A minibinder against a DUF4406 domain protein

The target is a DUF4406 domain-containing protein from Pseudomonadota, and its sequence here may represent a single domain.

Target sequence: MSRHTHPPSILRIFVGCSPTYRNRRAIMEALGSIFIDTIEQQREYFYYACPAISEIFDDGMFNRDAFHELMPTSADDTTKAKDLKFAYIVIGGDDAFAAKIVSNVGSPDAILVRLS

The starting design is a minibinder of 94 residues: PPPPPPVVRAADLFALFRNKGFKVVRVKDYSLELLIRIRKLTRKRFKRIKRRYKRAKRRGAGRAILRRLKRKYRNHRMNLRFVEYLIVKRARRR

Backbone model:
């Protein structure tokens, strides 16, 4: 539990899911694990995801509106995404998709979480 | 899950990144006691931010303020649901 007097630091988390990836339980487990491991840091959480997230979380189990949608494939979005310096990058998809996501949104010290 | 295969192809890119110092995070086996304690804390934070959002909305706060509070409220709700999911998963272990 922190007592510092400045605003909490931001923790940005990107979730990249390929068009065919639909294992929302794996996504929840990964995001939950990140939350448990970081809760003592008293961070402000910002969640980002590719557009597939709205299809994966359509039943109200999560509030999908809490995700900022980010298209990691456009040149403008790629530059903007790298400037956000994601602390965690959660990836669901094959290795080619994972390589693309890391190339587009990765930054030094990012922690990679590969979903099954 | 199988061990990472030998690195020669793009198919092993995550193993390559791990060997270069990237951390691969897996769901740990958290105790039910820890999860319940975190749920209690997270529920308290969620209720607090929900009240702040509702109060600001009633008072007609500006659009930017309401948008930020709504995002915080939604993020706390998501964090609470993540912990609740882990609790259910832990209880179903068997």
């Amino acid at each position: 539990m922190s007592r510092h007097t400045h605003p909490p630091s931001i923790l940005r988390i990107f979730v990249g899911c390929s068009p065919t990836y639909r294992n929302r339980r794996a996504i929840m487990e990964a995001l939950g694990s990140i939350f448990i491991d970081t809760i003592e840091q008293q961070r402000e959480y910002f969640y980002y995801a590719c557009p597939a997230i709205s299809e994966i979380f359509d039943d109200g189990m999560f509030n999908r509106d809490a995700f900022h949608e980010l298209m990691p494939t456009s040149a403008d979005d790629t530059t903007k995404a790298k400037d956000l310096k994601f602390a965690y990058i959660v990836i669901g998809g094959d290795d080619a998709f994972a390589a693309k996501i890391v190339s587009n949104v990765g930054s030094p010290d990012a922690i990679l979480v590969r979903l099954s | 899950p199988p061990p990472p295969p030998p690195v020669v192809r793009a198919a092993d890119l995550f193993a390559l990144f791990r060997n270069k110092g990237f951390k691969v995070v897996r769901v740990k086996d958290y105790s039910l006691e820890l999860l319940i304690r975190i749920r209690k804390l997270t529920r308290k934070r969620f209720k607090r931010i929900k009240r702040r959002y509702k109060r600001a909305k009633r008072r007609g706060a500006g659009r930017a303020i309401l948008r930020r509070l709504k995002r915080k409220y939604r993020n706390h709700r998501m964090n609470l649901r993540f912990v609740e999911y882990l609790i259910v998963k832990r209880a179903r272990r068997r």

The site spans the target's helical surface from Arg25 to Ile39, the neighboring Tyr47 and Phe62, a helix bearing Ala99 and Val102, and the strand around Leu112. Every structure, and every gain, loss or lack of change described here, is a computational estimate rather than a measurement. All replacements are in the binder, and each variant is built from and compared with the working design, the best so far.

The first variant combines p.Phe22Ile, p.Lys70Arg and p.Phe82Leu. Phe22 grazes the target's Ser107, Ala110 and Leu112, Lys70 has no steady partner, and Phe82, in the third helix, lies against the target's Leu31, Gly32, Tyr47 and Phe62. The combination is predicted to improve binding and becomes the working design. Ile22 settles against the target's Val102, Gly106 and Ala110, Leu82 meets Met28, Leu31, Gly32 and Met61, and Arg70 stays free. Compact aliphatic groups may fit these surfaces better than rings, although no replacement is tested alone.

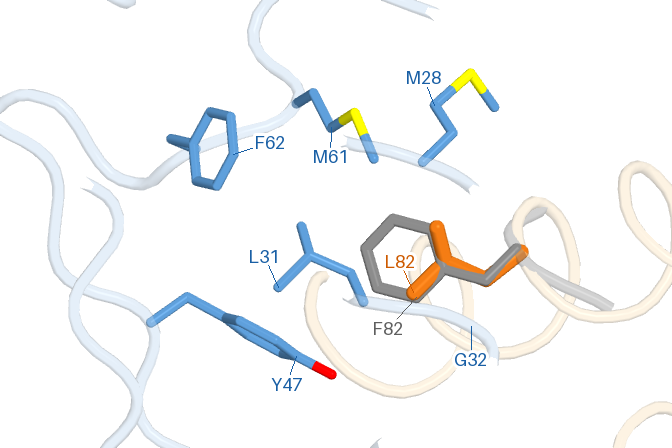
Position 82 in p.Phe82Leu, with the old side chain gray, the new one orange, and target Met28, Leu31, Gly32, Tyr47, Met61 and Phe62 blue. The close-ups each come from a single predicted structure, whose polar contacts are dashed; the text goes by what most predictions agree on, which may be fewer bonds.

Next, p.Lys20Leu replaces a hydrogen-bond donor to the target's Ser103 backbone, and p.Val27Pro alters a loop residue resting on the target's Glu29 and Ala30. Predicted binding is essentially unchanged, and neither is kept. Leu20 makes only glancing contacts, while Pro27 retains the valine's partners and adds the target's Val113. The hydrogen bond appears dispensable.

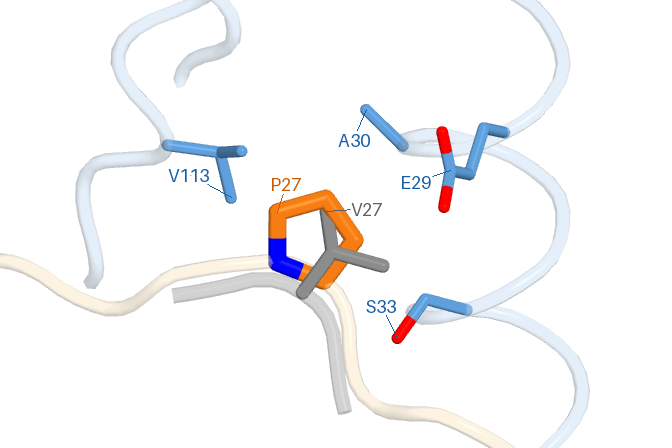
The p.Val27Pro replacement beside target Glu29, Ala30, Ser33 and Val113.

In the variant with p.Lys28Arg and p.Arg81Gly, the original lysine forms a salt bridge with the target's Asp37, and the original arginine has no lasting contact. The computed effect is neutral, so the working design stands. Arg28 preserves the bridge and Gly81 only brushes the target's Phe62, leaving the interface chemistry much as it was.

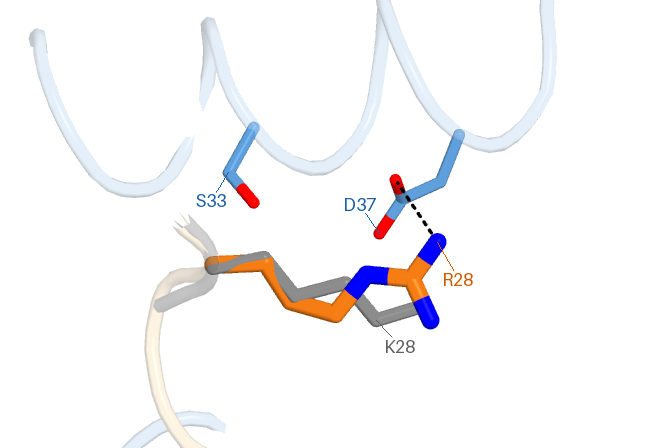
The p.Lys28Arg replacement with target Ser33 and Asp37.

Another variant carries p.Val25Ile, p.Lys72Gln and p.Leu82Asp. Val25 touches the target's Ile111 and pairs through its backbone with Leu112, Lys72 skims the target's Glu44, and Leu82 covers the patch around Leu31. This variant is a far poorer predicted binder and is discarded. No reliable bound arrangement emerges, so new contacts cannot be assigned. Aspartate is the likeliest cause, since burying a charge among nonpolar groups is costly, but the other replacements may contribute.

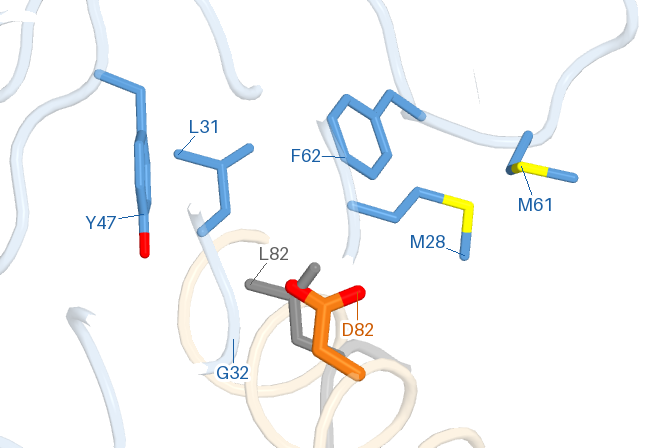
The p.Leu82Asp replacement with target Met28, Leu31, Gly32, Tyr47, Met61 and Phe62.

The replacements p.Phe17Val, p.Asn19Arg and p.Ile38Val follow. Phe17 contacts the target's Val102 and Leu112, Asn19 has no steady partner, and Ile38, in the second helix, meets the target's Phe35, Ile36 and Ile39. Binding is predicted to stay about level, and the set is dropped. Val17 still reaches Val102, Val38 still reaches Phe35 and Ile36, and Arg19 is unengaged. Both contact positions seem to tolerate smaller nonpolar groups.

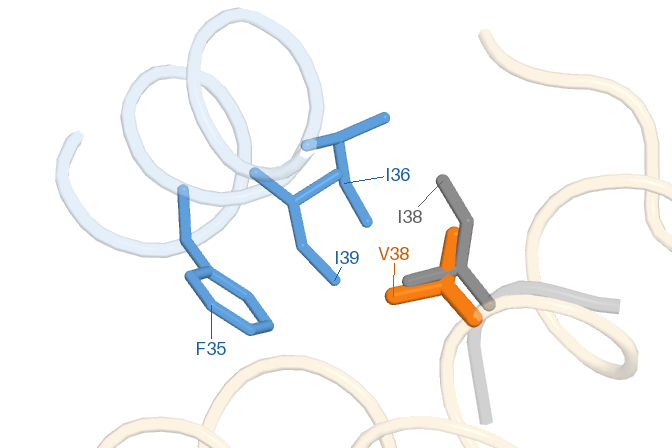
The p.Ile38Val replacement against target Phe35, Ile36 and Ile39.

The third helix then receives p.Lys72Glu, p.Asn75Lys and p.Met78Leu. Lys72 lies at the edge of the target's Glu44, Asn75 hydrogen-bonds to the Tyr45 backbone, and Met78 rests on Tyr47 and Phe62. The predicted effect is negligible, and none is retained. Leu78 keeps both aromatic partners. Lys75 preserves the backbone bond and forms a salt bridge to Glu44, but Glu72 brings a like charge near that residue and the binder's Arg71 loses its own bridge to it. These changes may cancel.

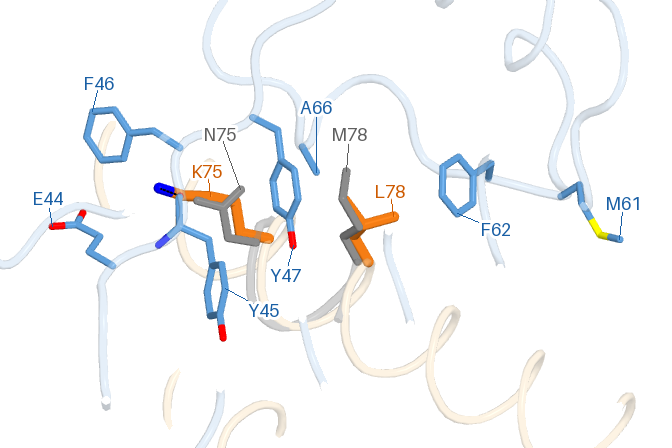
The p.Asn75Lys and p.Met78Leu replacements near target Glu44, Tyr45, Tyr47, Phe62 and Ala66.

A further variant joins p.Tyr30Arg, p.Leu35Gly and p.Leu82Phe. Tyr30 hydrogen-bonds to the target's Ser33 and Asp37 and leans on Ile36, which Leu35 also touches; Leu82 occupies the Leu31 patch. The combination is computed to be unfavorable and is rejected. Arg30 keeps the Ser33 bonds and forms a salt bridge with Asp37, and Phe82 adds the target's Tyr47, but Gly35 loses contact. Glycine may weaken the second helix, and the ring may fit less well than leucine despite its extra reach.

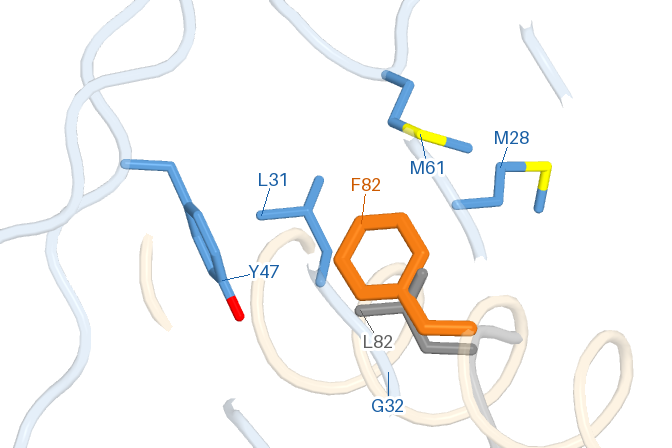
The p.Leu82Phe replacement with target Met28, Leu31, Gly32, Tyr47 and Met61.

Toward the amino terminus, p.Val8Asn changes a residue lying against the target's Asp95, Ala96 and Ala99, and p.Phe17Pro removes the ring from Val102 and Leu112. The variant is a comparable predicted binder and is not adopted. Neither new residue holds a contact, and the binder's Leu13 leaves the target's Ala98 and Ala99. The contacts do not explain so mild a result, though this flank may simply contribute little.

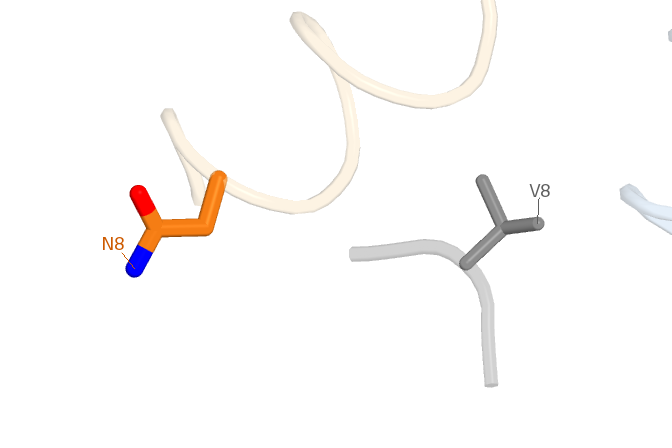
The p.Val8Asn replacement, with the earlier binder superimposed on the new pose and no target residue near enough to draw.

The p.Val8Asn replacement recurs with p.Val27Pro and p.Tyr85Phe. The valines touch the target's Ala99 helix and its Glu29 and Ala30, respectively, while Tyr85 lies on the target's Arg25 and Met28. No appreciable change in binding is predicted, and the working design remains. Asn8 is again detached, Pro27 keeps Glu29, and Phe85 covers Arg25, Met28 and Glu29, suggesting that the hydroxyl is unnecessary.

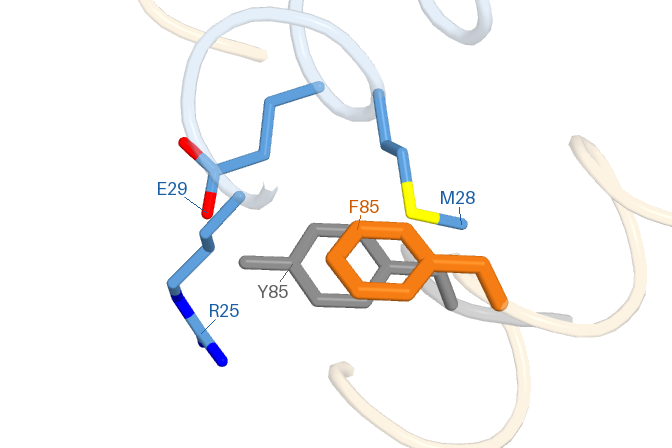
The p.Tyr85Phe replacement beside target Arg25, Met28 and Glu29.

In the pair p.Val24Trp and p.Ile38Met, the valine is a strand residue touching the target's Leu112, and the isoleucine meets the target's Phe35, Ile36 and Ile39. The pair is computed to be neutral and is set aside. Trp24 finds no new partner and Met38 keeps Ile36 and Ile39, so the added bulk and flexibility apparently offer little.

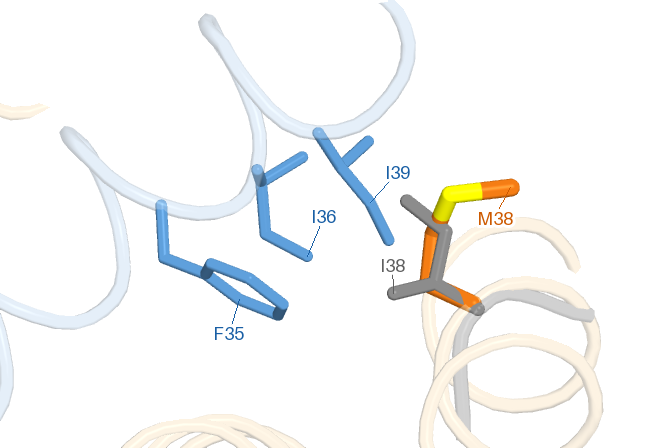
The p.Ile38Met replacement with target Phe35, Ile36 and Ile39.

With p.Lys28Asn and p.Leu82Tyr, the residues exchanged are the salt-bridge partner of the target's Asp37 and the leucine over its Leu31 patch. The predicted effect is negative, and neither is carried forward. Asn28 offers Asp37 only a hydrogen bond, while Tyr82 retains Met28, Leu31 and Gly32 and trades Met61 for Phe62. The lost charge pairing, a poorly fitting ring, or both could be responsible.

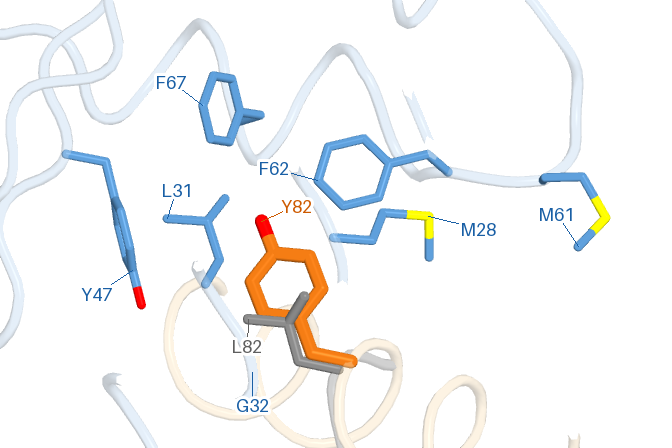
The p.Leu82Tyr replacement among target Met28, Leu31, Gly32, Tyr47, Met61, Phe62 and Phe67.

The next variant contains p.Ile22Leu, p.Val27Ile and p.Arg71Val. Ile22 contacts the target's Val102, Gly106 and Ala110, Val27 its Glu29 and Ala30, and Arg71 bridges to Glu44 while touching Phe46. Predicted binding holds steady, and the variant is not kept. Leu22 and Ile27 preserve most of their contacts, and Val71 scarcely reaches Phe46. The binder's Lys72 takes over the bridge to Glu44, which may compensate.

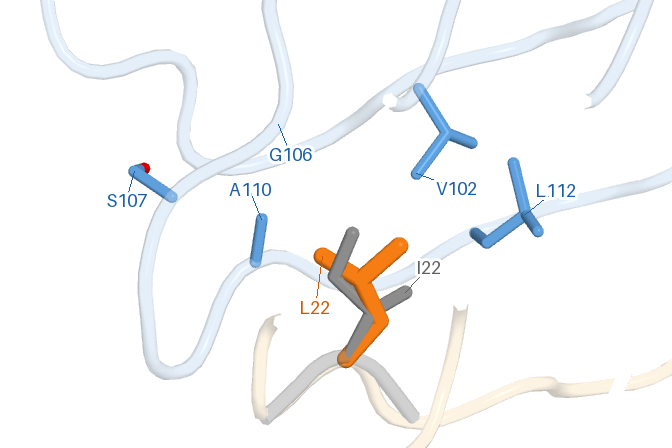
The p.Ile22Leu replacement near target Val102, Gly106, Ala110 and Leu112.

Three polar residues give way in p.Lys23Tyr, p.Arg71Ile and p.Asn75Ile. Lys23 pairs through its backbone with the target's Ala110 and Leu112, Arg71 engages Glu44 and Phe46, and Asn75 bonds to the Tyr45 backbone. The computed effect is again neutral, leaving the working design in place. The binder shifts: Tyr23 keeps the Leu112 bond and lies on the target's Ile111 and Val113, Ile75 meets Tyr45 and Tyr47, and Ile71 only grazes Asp65. New nonpolar contacts may offset the lost polar ones.

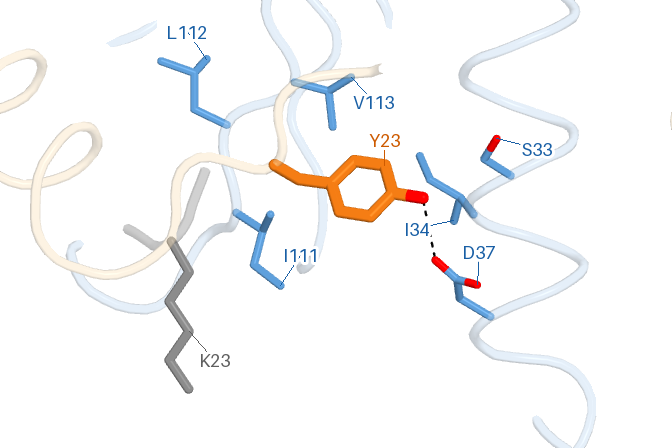
The p.Lys23Tyr replacement near target Ile111, Leu112 and Val113, with the earlier binder superimposed on the new pose.

The replacements p.Phe17Asn and p.Ile22Met alter two residues that share the target's Val102, the former also touching Leu112 and the latter Gly106 and Ala110. This is a similar predicted binder and is passed over. Asn17 moves to the target's Ala99 and Met22 to Leu112 and Arg114, suggesting that this flank accepts several arrangements.

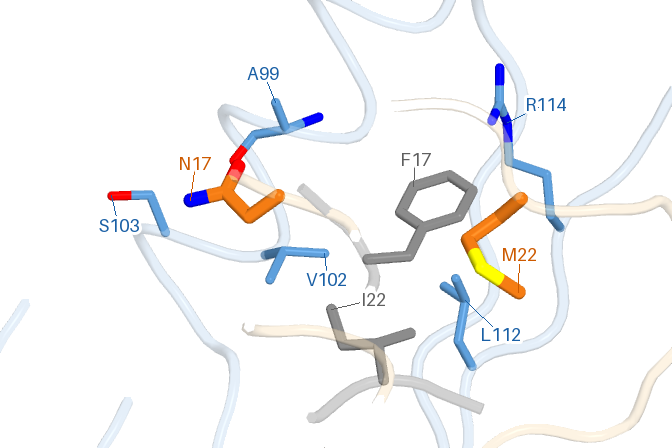
The p.Ile22Met and p.Phe17Asn replacements near target Ala99, Val102, Leu112 and Arg114, with the earlier binder superimposed on the new pose.

Another pair is p.Tyr30His and p.Arg74Tyr. Tyr30 bonds to the target's Ser33 and Asp37 and touches Ile36, whereas Arg74 has no steady contact in the working design. The pair is computed to be favorable, and this variant becomes the working design. His30 keeps the same partners with a smaller ring, and Tyr74 lies against the target's Asn63, Asp65 and Ala66. The added surface at position 74 is a plausible cause, but the two effects cannot be separated.

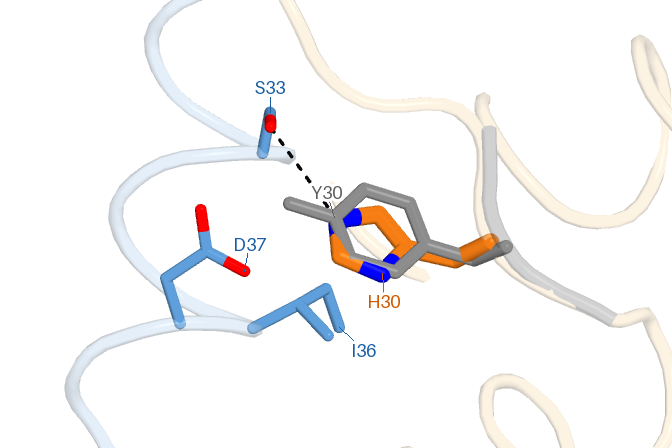
The p.Tyr30His replacement with target Ser33, Ile36 and Asp37.

On this background, p.Lys20Leu and p.Ile38Val replace the lysine bonded to the target's Ser103 and the isoleucine on its Ile36 and Ile39. Binding is predicted to be much the same, and neither is retained. Leu20 touches the target's Val102, and Val38 reaches Phe35, Ile36 and Ile39. As before, both positions appear permissive.

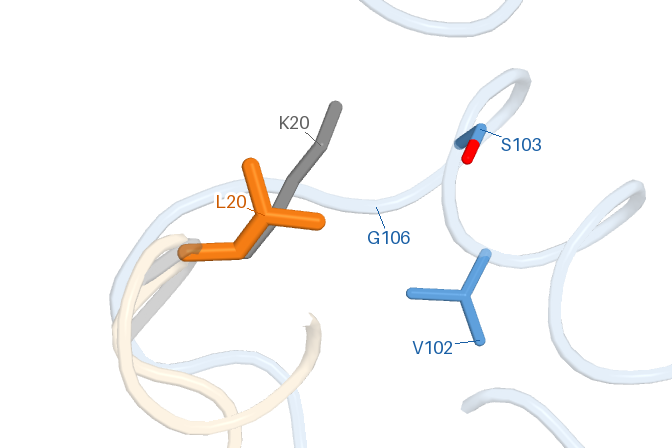
The p.Lys20Leu replacement near target Val102, Ser103 and Gly106.

The pair p.Phe17Val and p.Tyr85Phe changes the ring on the target's Val102 and Leu112 and the ring on its Arg25, Met28 and Glu29. The predicted effect is neutral, and the working design stays. Val17 just brushes Leu112, while Phe85 keeps the tyrosine's partners, again suggesting little need for the ring at 17 or the hydroxyl at 85.

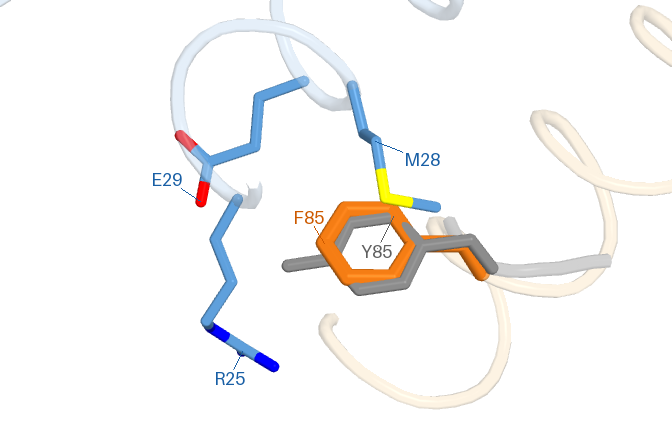
The p.Tyr85Phe replacement with target Arg25, Met28 and Glu29.

The best design overall therefore carries p.Phe22Ile, p.Tyr30His, p.Lys70Arg, p.Arg74Tyr and p.Phe82Leu. It is a better predicted binder than the starting design, with a confidently modelled interface in which Arg70 now forms a salt bridge with the target's Asp65.

Final sequence: PPPPPPVVRAADLFALFRNKGIKVVRVKDHSLELLIRIRKLTRKRFKRIKRRYKRAKRRGAGRAILRRLRRKYYNHRMNLRLVEYLIVKRARRR

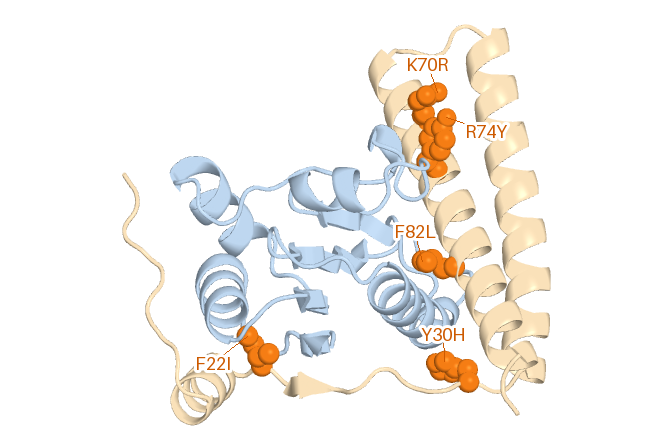
The final complex, with the target pale blue, the binder pale orange, and side chains that differ from the start as orange spheres.

The predictions favor a moderately sized aliphatic residue, leucine, at binder position 82, over the target's Met28, Leu31 and Gly32. Nonpolar residues at 35, 38 and 78 cover the target's Ile36, Ile39, Tyr47 and Phe62, and aromatic rings suit 74 and 85. The target's Ser33 and Asp37 are best served in these models by a positive charge at 28 and a hydrogen-bonding residue such as histidine at 30. Backbone pairing from positions 23 and 25 engages the target's Leu112 strand, beside an aliphatic residue at 22, while positions 8, 17, 20 and 71 are tolerant. The predictions argue most strongly against aspartate at 82, and also against rings there, glycine at 35 and loss of the charge at 28, although each of these was tested only alongside other replacements.